Side-chain requirements for a nanobody against a Methylococcales toxin

A surface that mixes carboxylates with hydrophobic side chains poses a chemical problem: a binder must cover the nonpolar groups without leaving the nearby charges stripped of water and unpaired. The target here, a toxin from Methylococcales, presented such a surface, largely helical. All structures and binding outcomes below were computed rather than measured.

Target sequence: MQIKKTVLADEDLVDIYLYGSQNFGQSQAERYFAEINQAFSFLAVNPWVANERPEFVPPARIHPHGKHLIVYTVEDDFLLIVRVLHQRMDIKQHI

Starting nanobody: DVQLVESGGGLVQPGGSLRLSCAASESLSGIYLIAWYRQGPGEQRELVAVIFKNGITKYADSVKGRFTISRDNAKNMVYLLMSNLRPEDTAVYYCNRFPEEPWGQGTQVTVSS

Numbering is sequential along each chain. Mutated residues belong to the nanobody, and the residues they contact belong to the target.

1. Y32->F removed the hydroxyl from a CDR1 ring that rested on target V7. Relative to the starting design, predicted binding deteriorated. No reliable pose emerged, although the loss suggested that a polar group was useful here.

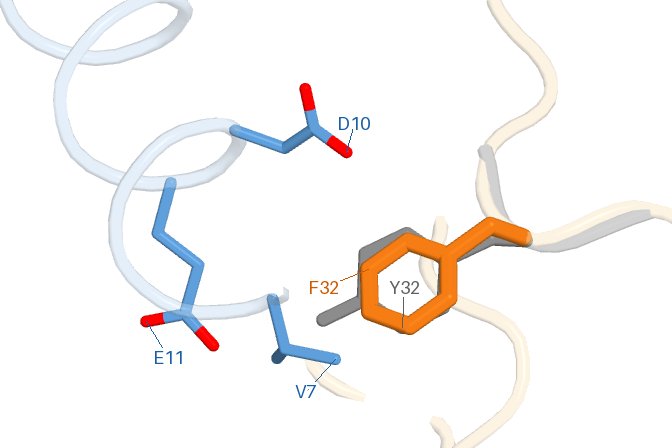
Y32->F overlaid on the earlier pose near target V7, D10 and E11, with the old side chain gray, the new orange and target residues blue. In every panel, a dashed line is a polar contact in that particular model; the text goes by what most predictions agree on, which may be fewer bonds.

2. Y32->S + V50->L + F52->N changed the residue touching target V7 and two CDR2 residues covering V14, of which F52 also met E11. When these were introduced, modelled binding was weakened. The mutant could not be placed confidently; losing two rings may have cost packing.

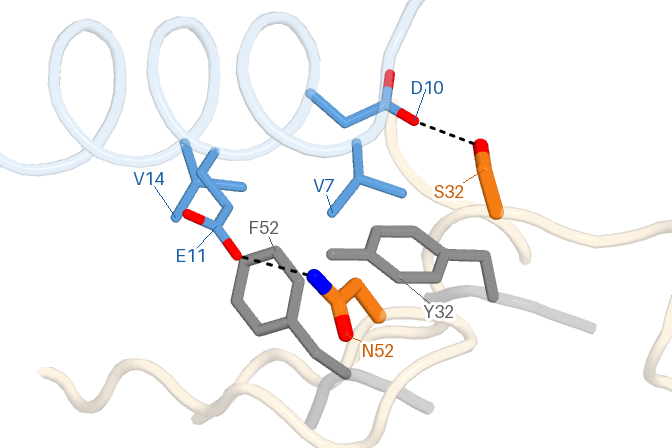
F52->N and Y32->S beside target V7, D10, E11 and V14.

3. L33->P + F52->S + F98->Y altered residues lying against target D10, against E11 and V14, and against V14 and F33, respectively. Predicted affinity fell. Without a dependable pose, the cause remained open.

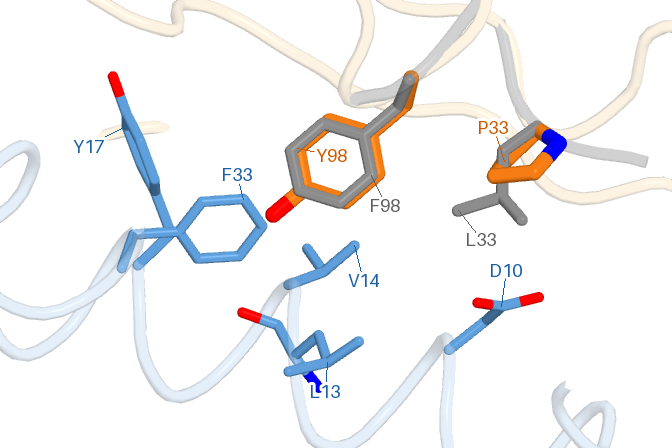
F98->Y and L33->P overlaid on the earlier pose near target D10, L13, V14, Y17 and F33.

4. N54->S shortened a CDR2 residue with no lasting target contact. The mutant was predicted to be comparable to the running best and was not kept. S54 likewise found no steady partner, which may explain the indifference, although binder F52 gained contact with D10.

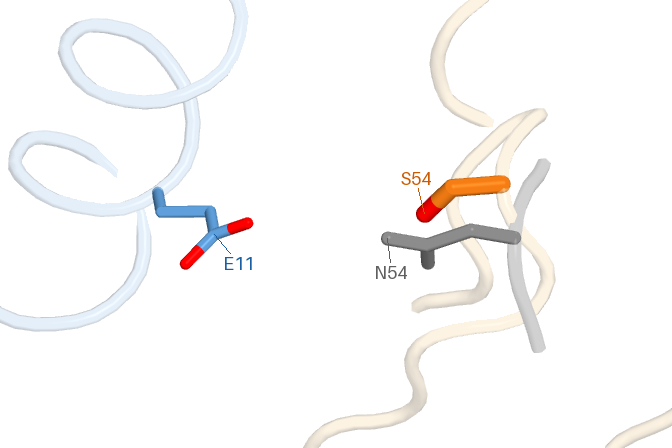
N54->S beside target E11.

5. N54->S + K58->Q + P99->F repeated that mutation while replacing K58, which touched target V14 and paired with D15, and P99, which met target F33. Computed binding deteriorated, and the pose was uncertain. Since N54->S alone was neutral, the lost charge or the added ring was the likelier cause.

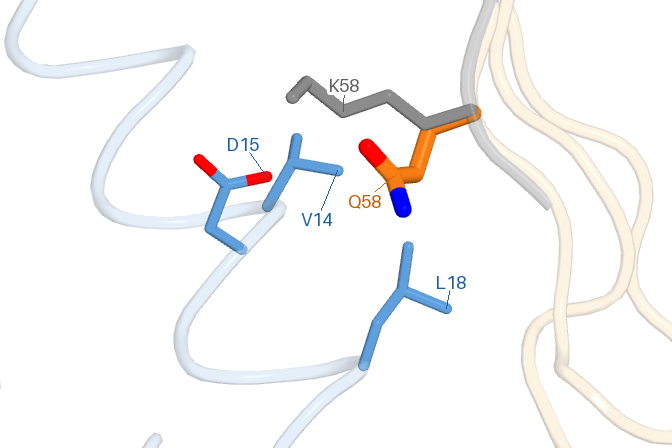
K58->Q overlaid on the earlier pose near target V14, D15 and L18.

6. F98->Y added a hydroxyl to the CDR3 ring lying on target V14 and F33. When it was introduced alone, predicted binding was weakened. No trustworthy pose resulted, but burying a hydroxyl among nonpolar groups would plausibly be costly.

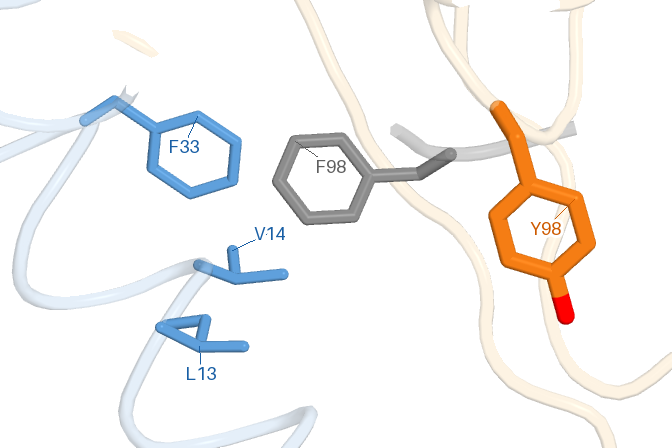
F98->Y overlaid on the earlier pose near target L13, V14 and F33.

7. Y32->N + I56->H replaced the ring on target V7 and a residue grazing E11. Predicted affinity rose, and this mutant became the running best. N32 hydrogen-bonded to D10, while H56 still only grazed E11. The new bond offered a likely explanation, though neither mutation was tested alone.

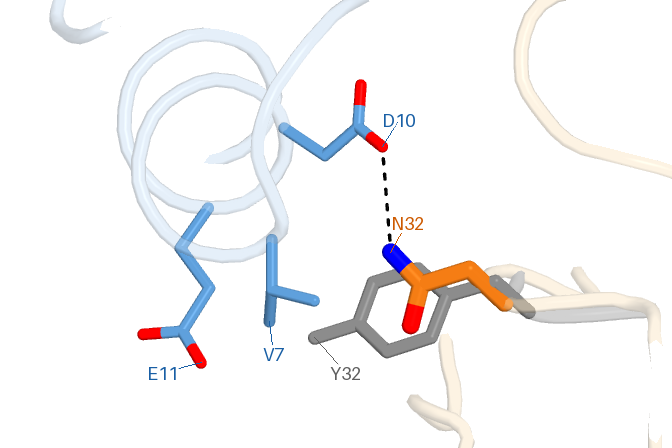
Y32->N beside target V7, D10 and E11.

8. F52->Y + K58->G altered the ring over target E11 and V14 and removed the side chain paired with D15. The mutant was predicted to be far weaker than the running best. Its pose was unresolved; the missing salt bridge and the added hydroxyl were both possible causes.

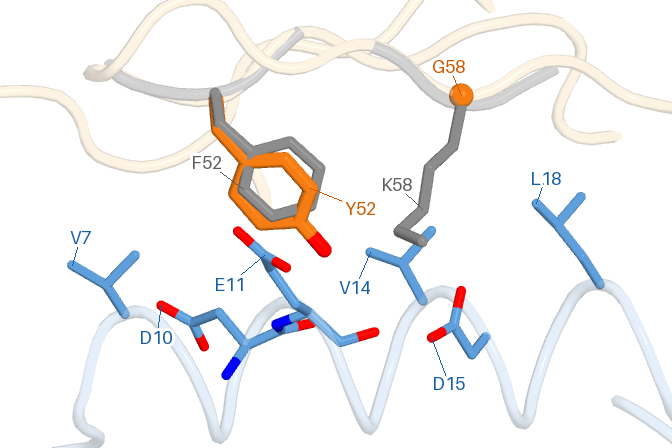
F52->Y and K58->G overlaid on the earlier pose near target E11, V14 and D15.

9. V50->F + Y59->I changed a small residue against target V14 and one skimming L18 and Q22. Relative to the running best, modelled binding deteriorated sharply. No convincing placement was found, perhaps because phenylalanine crowded V14.

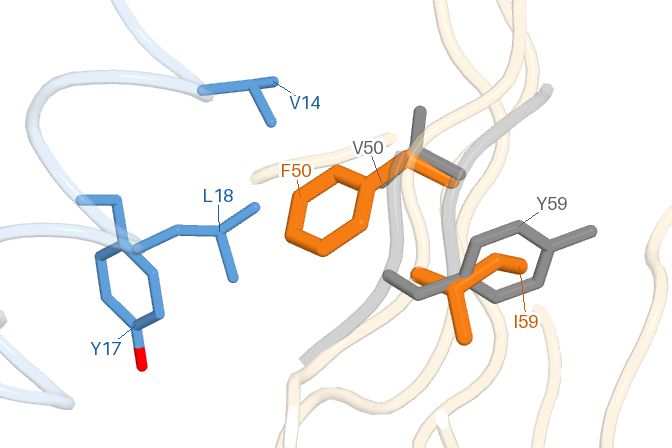
V50->F and Y59->I beside target V14, Y17 and L18.

10. F52->L + N54->R + K58->R replaced the ring on target E11 and V14, a marginal neighbour of E11, and the partner of D15. Predicted binding was left essentially unchanged, and the running best stood. L52 kept E11 but lost V14, R54 met V7, and R58 formed salt bridges with both E11 and D15. Gains and losses may have cancelled.

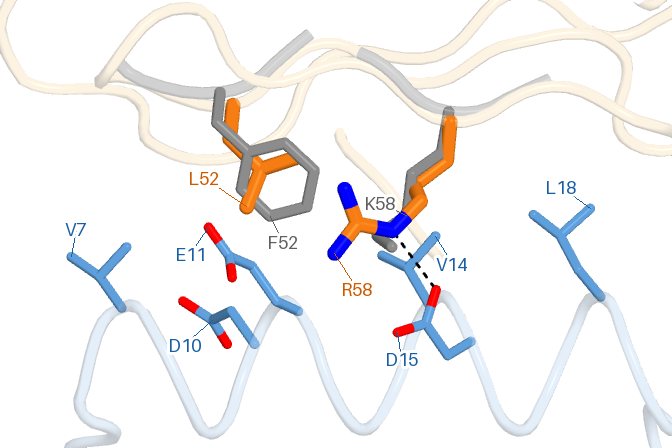
K58->R and F52->L beside target V7, E11, V14 and D15.

11. P99->I replaced the CDR3 proline resting on target F33. Predicted affinity rose greatly, and the mutation was carried forward. I99 reached Y17 as well as F33, probably filling this aromatic patch more fully. Elsewhere, binder N32 gained a hydrogen bond to the K5 backbone, and both N32 and F52 met V7.

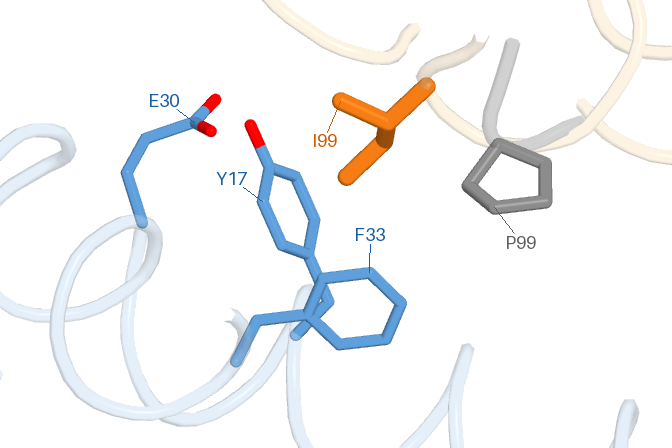
P99->I beside target Y17, E30 and F33.

12. K53->S + K58->R + I99->L changed a residue on target V7, the lysine that touched E11 and V14 and paired with D15, and the residue against Y17 and F33. The mutant was predicted to be stronger and became the running best. S53 scarcely reached V7, L99 kept both aromatic contacts, and binder N32 settled against D10. R58 bridged E11 and D15, as its broad guanidinium group allows; this may have helped, but its share was not isolated.

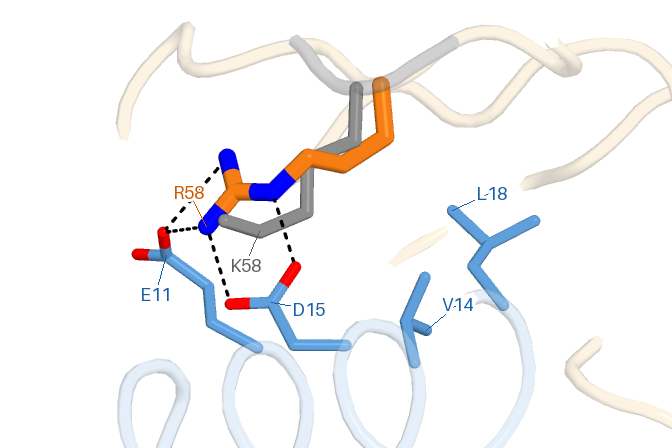
K58->R beside target E11, V14, D15 and L18.

13. L33->K + F52->W altered the leucine on target D10 and the ring now spanning V7, D10, E11 and V14. Computed binding deteriorated severely. K33 formed a salt bridge and W52 a hydrogen bond with D10, but binder N32 lost its bond to K5 and its packing against V7 and D10. The new polar contacts apparently disturbed a better arrangement.

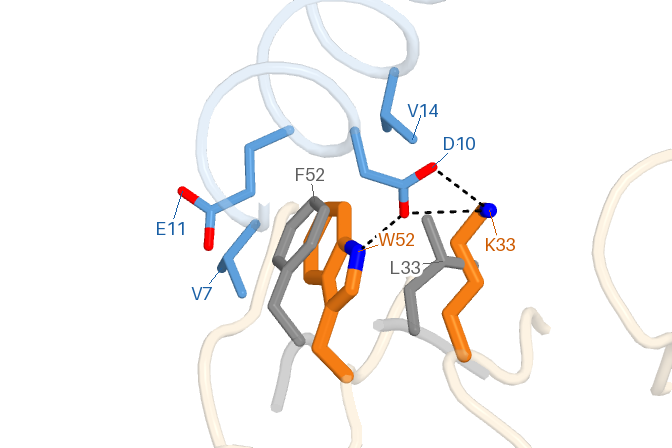
F52->W and L33->K beside target V7, D10, E11 and V14.

14. V50->K + Y59->M replaced the valine against target V14 and a tyrosine brushing L18. When these were introduced, predicted binding was greatly weakened. The pose was indeterminate, but lysine, like the leucine and phenylalanine tried earlier, may have been too large for position 50, and its charge would be costly to bury.

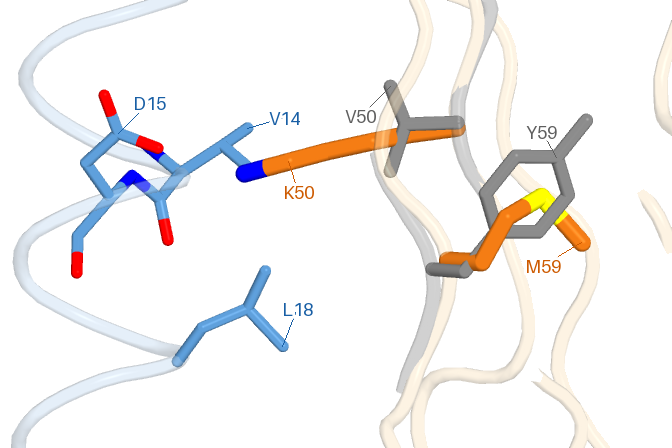
V50->K and Y59->M overlaid on the earlier pose near target V14, D15 and L18.

15. N32->F + N54->R removed two amides: N32 hydrogen-bonded to target D10 and the backbone of K5 and T6, and N54 to E11, while both touched V7. Predicted affinity fell steeply. R54 paired with E11, but F32 merely lay against D10 and E11, and binder L33 and F52 lost contacts. The salt bridge apparently could not repay the lost network.

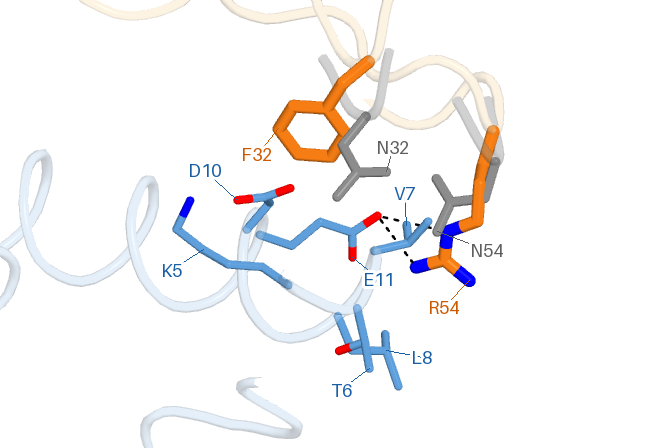
N32->F and N54->R beside target K5, T6, V7, D10 and E11.

16. L33->F + F52->E + L99->W changed the residues covering target D10, the stretch from V7 to V14, and the Y17 and F33 rings. The mutant was predicted to be far weaker and had no credible pose. A carboxylate near D10 and E11 probably caused repulsion, and either new ring could have crowded the interface.

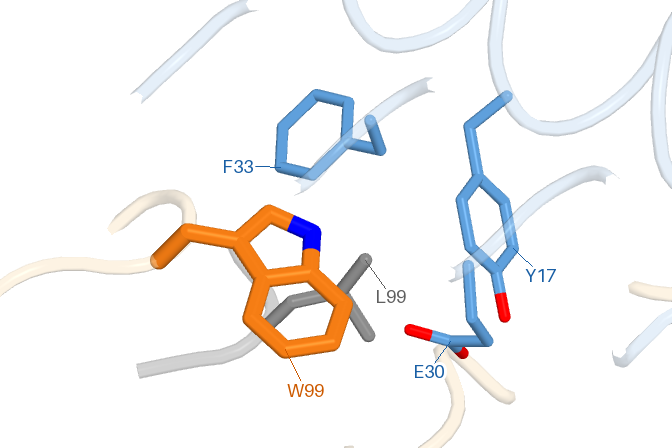
L99->W beside target Y17, E30 and F33.

17. L33->I + H56->V + L99->G replaced the leucine on target D10, a histidine now hydrogen-bonded to E11, and the leucine on Y17 and F33. Modelled binding deteriorated. I33 only brushed D10 and V14, V56 touched E11 without bonding, and G99 held no steady contact. Each loss could have contributed.

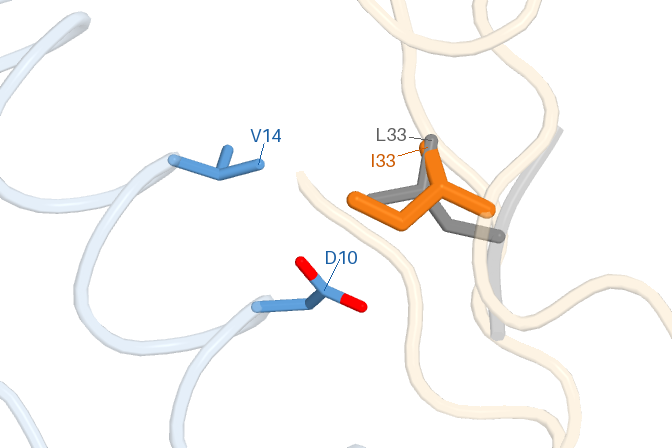
L33->I beside target D10 and V14.

18. N32->Y + Y59->W restored tyrosine in place of the amide bonded to target K5, T6 and D10, and enlarged a residue skimming L18. With these introduced, predicted binding was greatly weakened. Both new rings made only glancing contacts, and binder F98 lost L13. The result again suggested a role for the amide's hydrogen bonds, though W59 could not be excluded.

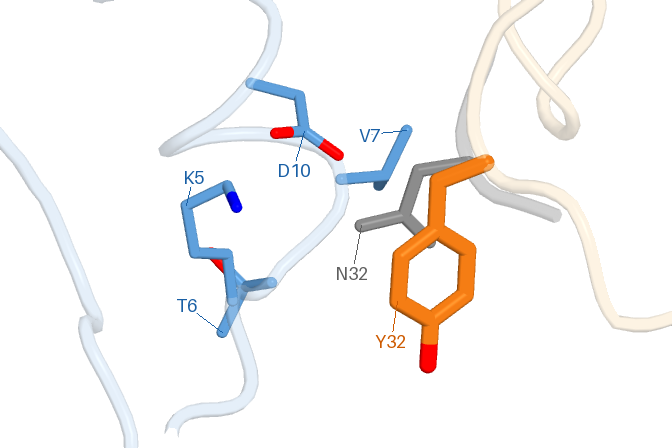
N32->Y beside target K5, T6, V7 and D10.

19. F52->I + R58->I replaced the ring spanning target V7, D10, E11 and V14 and the arginine bridging E11 and D15. Predicted affinity fell sharply. I52 reached only D10 and E11, I58 touched E11 and V14, and binder N32 lost part of its network. Reduced packing and the missing salt bridges probably both mattered.

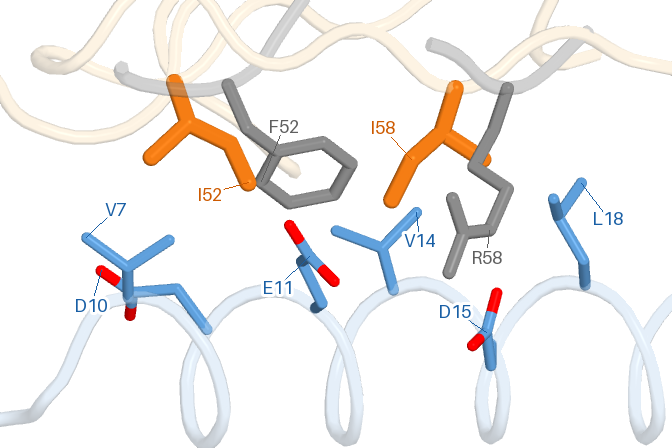
R58->I and F52->I beside target V7, D10, E11, V14 and D15.

The best design overall was mutant 12, which carried Y32->N + K53->S + I56->H + K58->R + P99->L and was predicted to bind far better than the start, with a confidently modelled interface.

Final nanobody: DVQLVESGGGLVQPGGSLRLSCAASESLSGINLIAWYRQGPGEQRELVAVIFSNGHTRYADSVKGRFTISRDNAKNMVYLLMSNLRPEDTAVYYCNRFLEEPWGQGTQVTVSS

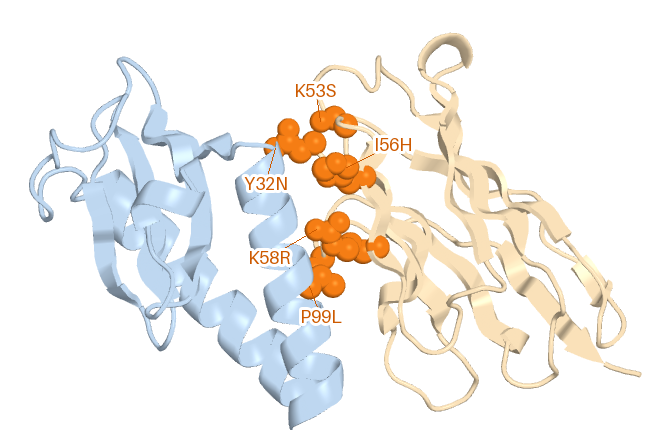
The final complex, with the target pale blue, the binder pale orange and side chains that differ from the start as orange spheres.

On the target's nonpolar patch, the predictions favored closely fitted hydrophobic side chains: binder F98 against L13, V14, Y17 and F33, a small valine at 50 against V14, and leucine or isoleucine at 99 against Y17 and F33. Position 99 gave the only gain traced to a single mutation. Binder F52 spanned the boundary with the acidic residues, and L33 rested on target D10. Framework residues Q44, R45, L47 and D61 also made contacts but were never varied.

Around the target's carboxylates, the predictions favored designs with a compact amide at 32, bonding to D10 and the nearby backbone, polar N54 and H56 facing E11, and a cation at 58, where arginine reached both E11 and D15. They disfavored a hydroxyl at 98 and, on the less direct evidence of combined mutations, rings at 32, larger residues at 50, an acid or tryptophan at 52, an uncharged 58, and glycine or tryptophan at 99. They also disfavored designs that gained a salt bridge while losing the contacts around binder position 32.